Nanobody design against an Acidobacteriota nucleotidyltransferase domain-containing protein

The target is a nucleotidyltransferase domain-containing protein from Acidobacteriota, or possibly one domain of it: MPAETYEKIVALCRKYRIRELSLFGSRVRGDFNDASDYDFLVDFFPDARIGLFEFSGIQIELQDMLGHRVDLVPKIGLKPIIKNRVLSEAKIIYEG

The starting binder is a nanobody, numbered sequentially along its chain: QVQLQESGGGLVQAGGSLRLSCAAAGRTFSITAMGWFRQAPGKEREFVGTMSRDGSYTYYADSVKGRFIISRDNAKNTVYLQMNSLKPEDTAVYYCAAEVLNPRTGDYTTYWGQGTQVTVSS

All structures and outcomes here are computed rather than measured, with the effect of each change inferred from a prediction of the complex.

Round 1 makes three changes to the binder: Y57R and Y59H in CDR2, and E99Y in CDR3. Y57 packs against target E54, while Y59 hydrogen-bonds to target Y16 and E61 and rests on G57 and E61. E99 lies against target G51, L52 and F53 and hydrogen-bonds to the L52 backbone. Predicted affinity is much lower, and the starting design remains the current lead. The variant has no reliable binding pose. Losing the E99 hydrogen bond is one possible cause, but the three changes cannot be separated.

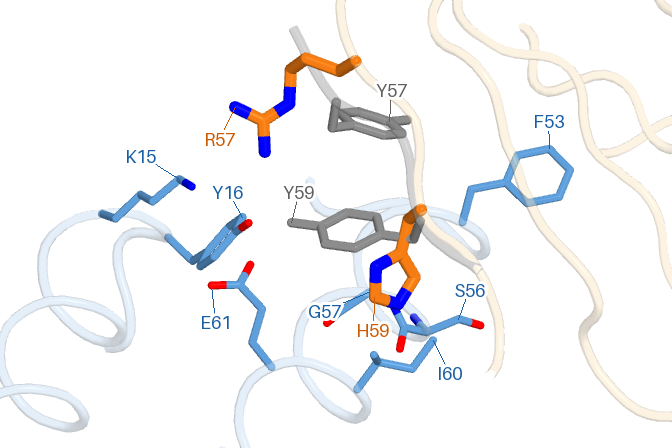
Y59H and Y57R overlaid on the earlier pose near target K15, Y16, F53 and E61, with old side chains gray, new ones orange and target residues blue. These views use one predicted model apiece and draw its polar contacts as dashes; the text counts only contacts that most of the models share.

Round 2 pairs A33G in CDR1 with T110V in CDR3. A33 packs against target F53, and T110 just grazes target L52. The pair gives much lower predicted affinity and is dropped. One change removes a methyl group and the other replaces a hydroxyl with a methyl, but without a trustworthy pose neither can be singled out.

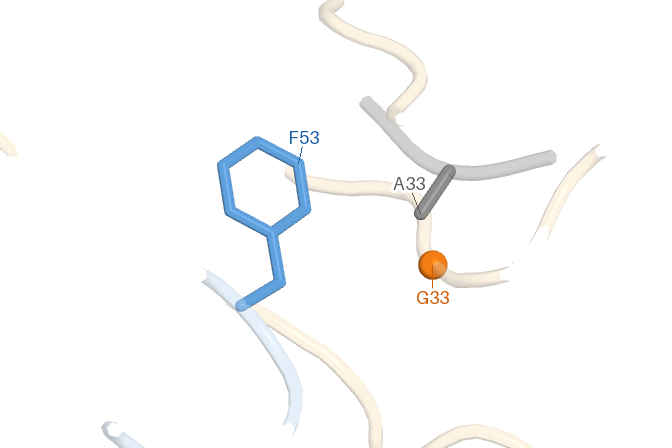
A33G beside target F53.

Round 3 tries Y57T and V100T. Y57 leans on target E54, whereas V100 in CDR3 has no stable contact with the target. Predicted affinity is lower, so the current lead stands. The model cannot place this variant with confidence, and the contacts leave the cause open.

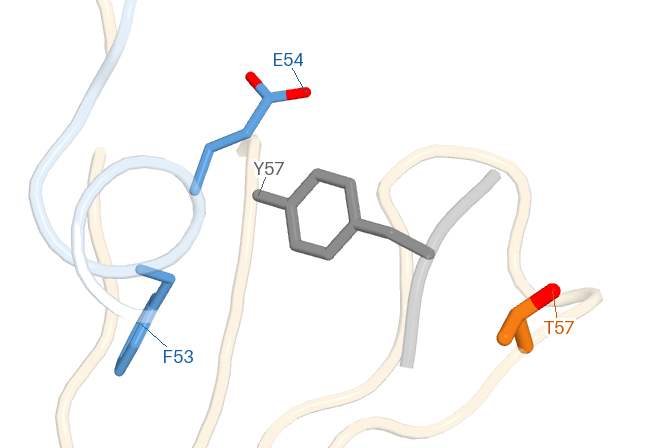
Y57T overlaid on the earlier pose, with target F53 and E54.

Round 4 combines G35V and Y59T. G35 in CDR1 brushes target F53, and Y59 supplies the hydrogen bonds to target Y16 and E61. Here predicted affinity is far lower, and neither change is kept. No dependable pose emerges. Threonine is probably too short to reach the tyrosine's partners, and valine may crowd F53.

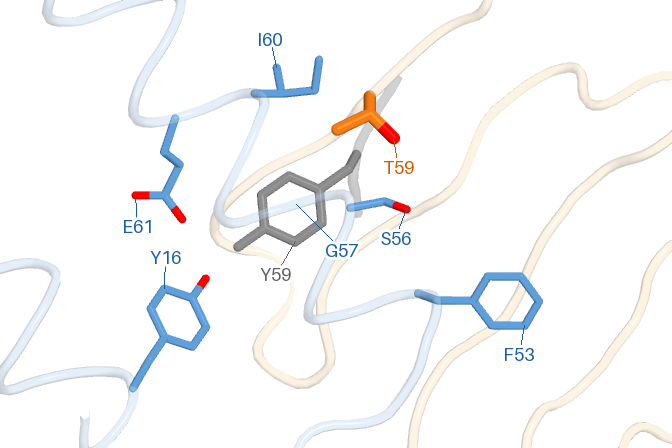
Y59T among target Y16, F53, G57, I60 and E61.

Round 5 introduces A33D and G106L. A33 sits against target F53, and G106 in CDR3 lightly touches target R49. The variant has lower predicted affinity and is set aside. Its pose is uncertain. A carboxylate pressed against a phenyl ring would be costly to strip of water, though the leucine could also be responsible.

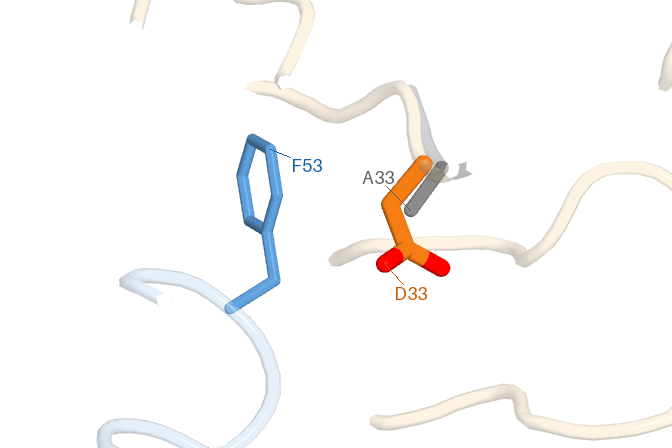
A33D next to target F53.

Round 6 brings together A33G, N102G and T105V. A33 packs on target F53, while N102 and T105 in CDR3 make no consistent target contact. Predicted affinity is higher, and this design becomes the current lead, carrying all three changes.

CDR3 now meets the target's loop differently. V105 packs against target F44, P46 and A48 and forms backbone-to-backbone hydrogen bonds with P46 and A48. The backbones of binder G102 and L101 hydrogen-bond to target R49, and E99 gains a bond to the target F53 backbone, although it also sits near the like-charged E54. In exchange, binder Y108 lets go of target R49 and I50, and G33 only skims F53. Plausibly glycine lets CDR3 bend into place while valine offers a nonpolar face to the target, but no single change can take the credit. A33G also appeared in round 2, so its effect either depends on context or was outweighed in one of the rounds.

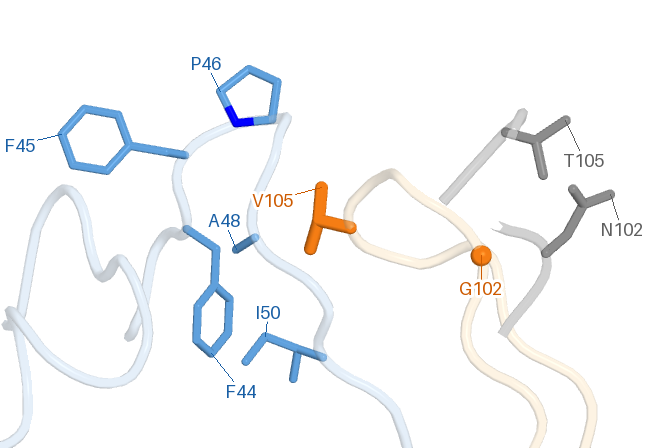
T105V and N102G, with the old binder overlaid on the new pose, near target F44, P46, A48 and I50.

Round 7 tests L101E and D107E in CDR3. L101 packs against target R49 and E54, with its backbone bonded to R49, and D107 has no regular partner on the target. Predicted affinity falls much lower, leaving the current lead in place. There is no reliable pose to inspect. Glutamate at 101 might pair with R49, but it would also bring more negative charge toward target E54, which already has binder E99 nearby.

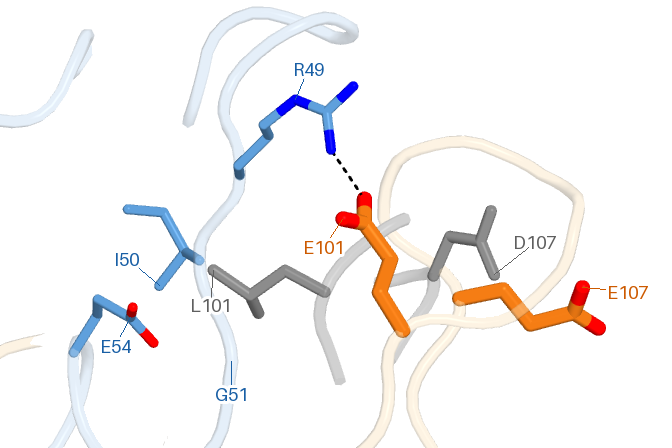
L101E and D107E, with target R49, I50, G51 and E54.

Round 8 makes Y57N and Y59H. In the current lead, Y57 no longer holds a stable target contact, while Y59 still bonds to target Y16 and E61 and packs on G57 and E61. The result is higher predicted affinity, and both changes join the current lead. N57 hydrogen-bonds to target K15 and Y16. H59 keeps the bond to E61 and packs along target G57, I60 and E61. The smaller polar pair seems to divide the work, with asparagine taking over Y16 and histidine lying along the helix. Y59H was also part of round 1, so histidine alone is unlikely to explain that loss.

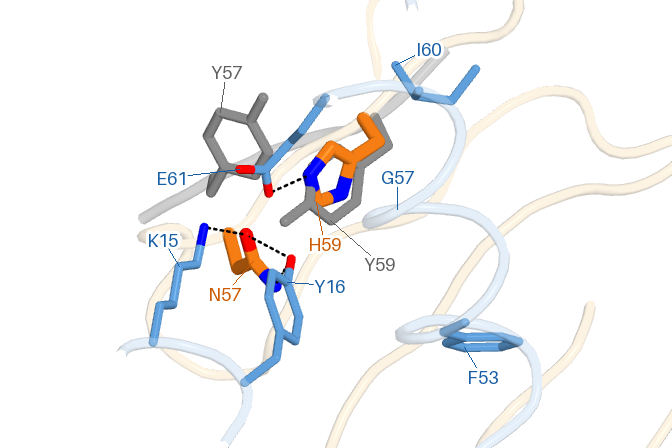
Y59H and Y57N near target K15, Y16, I60 and E61.

Round 9 makes the single change G106W. The glycine now has only a glancing contact with target I50. Predicted affinity is higher with tryptophan, which is carried into the current lead. W106 packs against target F44, I50, F55 and P74, and its backbone hydrogen-bonds to that of I50. Binder V105 also gains packing on I50, and binder Y108 on target L52. The broad indole ring probably covers a hydrophobic patch that glycine left open. Leucine here in round 5 is no direct comparison, since it came with A33D and before CDR3 shifted.

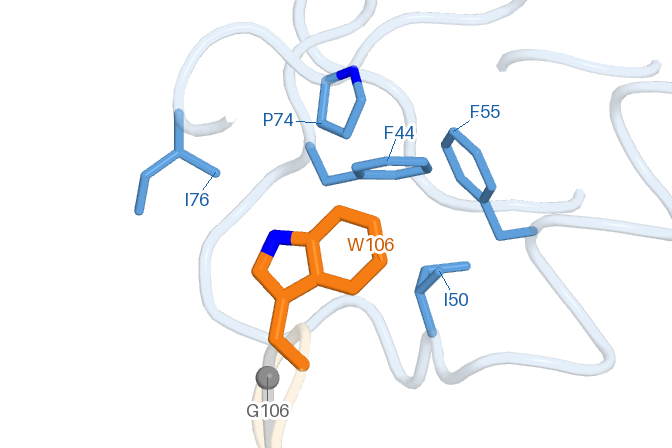
G106W among target F44, I50, F55, P74 and I76.

Round 10 tries E99I. E99 packs on target G51 and F53, hydrogen-bonds to the backbone at L52 and F53, and lies close to the negative E54. Isoleucine gives far lower predicted affinity and is discarded. The variant has no convincing pose. Backbone NH groups at the start of a helix make good partners for a carboxylate, and these bonds likely outweigh any repulsion from E54. Isoleucine cannot make them, and the tyrosine of round 1 would be a poor mimic too.

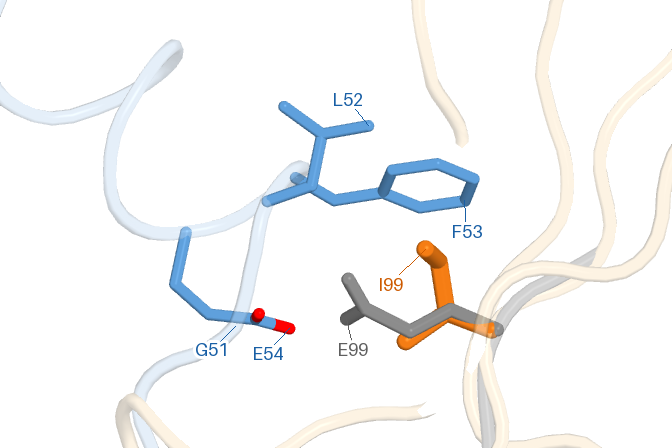
E99I overlaid on the earlier pose, with target G51, L52, F53 and E54.

Round 11 combines G33Y, L101W and P103H. G33 skims target F53, L101 packs on target R49 and E54 and bonds to R49 through its backbone, and P103 grazes target P46, D47 and R49. Predicted affinity is much lower, and the current lead is unchanged. Y33 packs on target F53 and E54, and binder F47 gains contact with F53. W101 keeps the packing and bonds to E54, but the backbone bond to R49 is gone. H103 finds no stable partner, and binder N57 loses its bond to target Y16. The larger rings may push the binder out of register, so added contact need not mean a better fit.

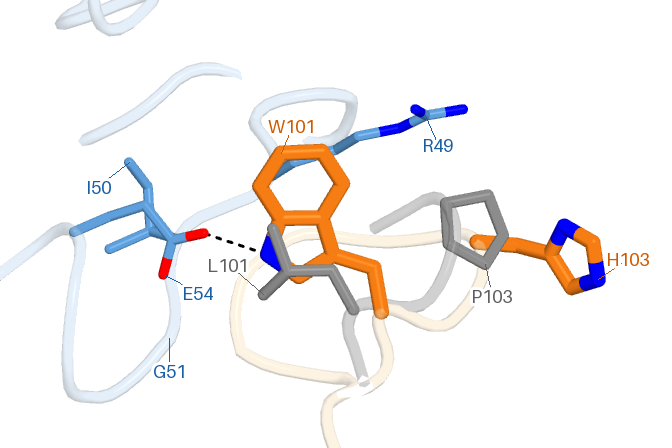
L101W and P103H, with target R49, I50, G51 and E54.

Round 12 makes R104I and V105Y. R104 lightly touches target P46 and A48. V105 packs on target F44, P46, A48 and I50, with backbone bonds to P46 and A48. This pair has lower predicted affinity and is not kept. I104 merely brushes the target loop. Y105 retains the backbone bonds but loses the packing on P46 and A48, and binder W106 gains target G51 while losing F44 and P74. Tyrosine may be displacing its neighbour from the hydrophobic patch, although a contribution from R104I cannot be excluded.

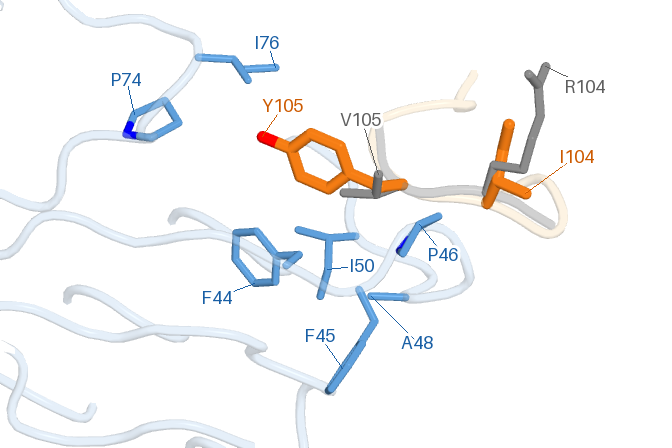
V105Y and R104I near target F44, P46, A48, I50 and P74.

Round 13 tests G35L alone, at the glycine that brushes target F53. With leucine, predicted affinity is far lower, so the glycine stays. No reliable pose is found. The likely reason is that F53 needs the space a side chain here would fill.

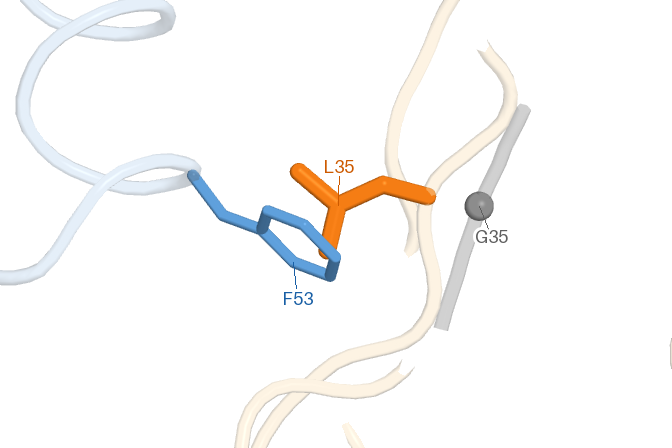
G35L overlaid on the earlier pose beside target F53.

Round 14 tries G35I at the same glycine beside target F53. Predicted affinity is again much lower, and the change is dropped. This pose is also uncertain. Valine, leucine and isoleucine would all suit a phenyl ring chemically, so their shared outcome suggests a lack of room.

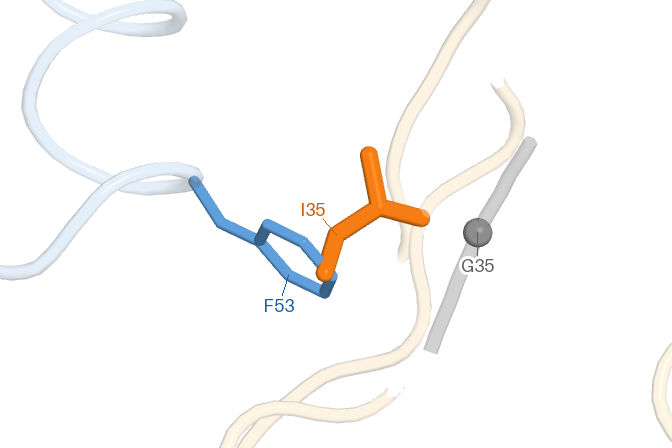
G35I overlaid on the earlier pose beside target F53.

Round 15 makes G102N and V105T, restoring two starting residues. The G102 backbone bonds to target R49, and V105 both packs on and bonds to the target loop around P46 and A48. The reversal leaves predicted affinity far lower, and the current lead holds. The model no longer settles on a pose. At least one of these residues therefore appears important: asparagine may restrict the bend of CDR3, or threonine may place a hydroxyl against a nonpolar surface.

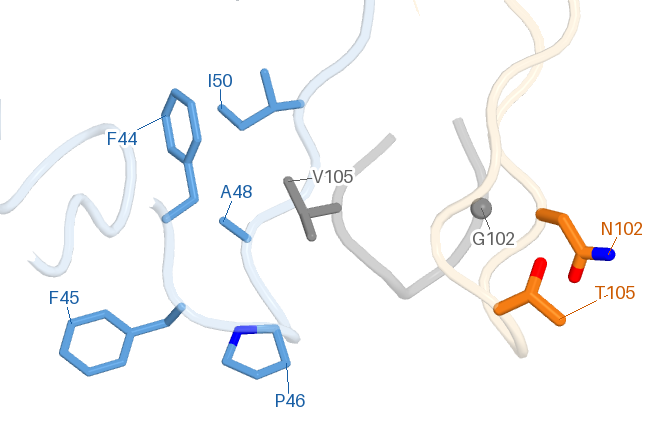
V105T and G102N overlaid on the earlier pose near target F44, P46, A48 and I50.

Round 16 tries T32R in CDR1, where the threonine just reaches target R49. Predicted affinity is lower, and the threonine is retained. R32 sits close to R49, so repulsion between the positive charges is the likely cause.

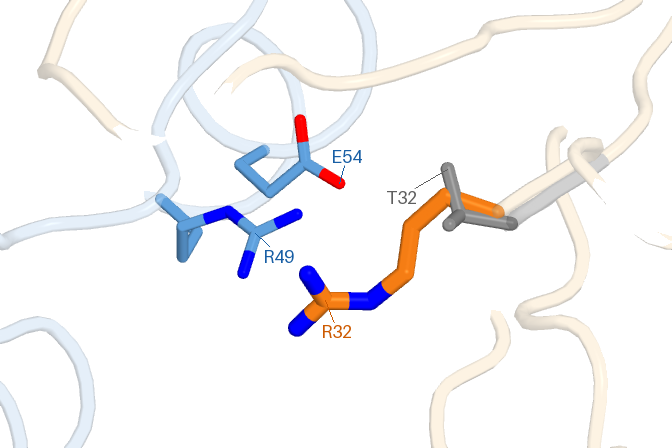
T32R with target R49 and E54.

The best design overall comes from round 9 and carries A33G, Y57N, Y59H, N102G, T105V and G106W. Its interface is modelled with confidence, and its predicted affinity is much higher than that of the starting design.

Its sequence is: QVQLQESGGGLVQAGGSLRLSCAAAGRTFSITGMGWFRQAPGKEREFVGTMSRDGSNTHYADSVKGRFIISRDNAKNTVYLQMNSLKPEDTAVYYCAAEVLGPRVWDYTTYWGQGTQVTVSS

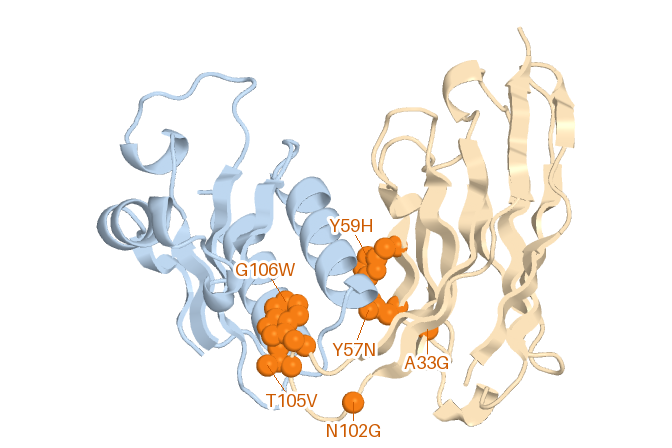
The whole final complex, with the target pale blue, the binder pale orange and side chains that differ from the start shown as orange spheres.

The predictions favor a binder that surrounds target L52 and F53 with packing side chains, here F37, T50, A97, Y108 and W112, while leaving room with glycine at 35 and probably a small residue at 33. They favor glutamate at binder position 99 to bond with the target backbone there. Along the target loop from P46 to I50, the preferred combination is leucine at 101, flexible glycine at 102 and compact, nonpolar valine at 105, all making backbone hydrogen bonds. Tryptophan at 106 covers target F44, I50, F55 and P74 and is the only gain traced to a single change. Toward target K15, Y16 and E61, the favored pair is polar, with asparagine at 57 and histidine at 59. Nearby, binder F47 packs on target S56 and I60, and binder K65 forms a salt bridge with target D64, though neither was varied.

The predictions argue against bulk at binder position 35, loss of the carboxylate at 99, and a positive charge at 32 facing target R49. Less certainly, because these changes came in combinations, they also disfavor acids at 33 and 101 and large rings at 33, 101 and 105.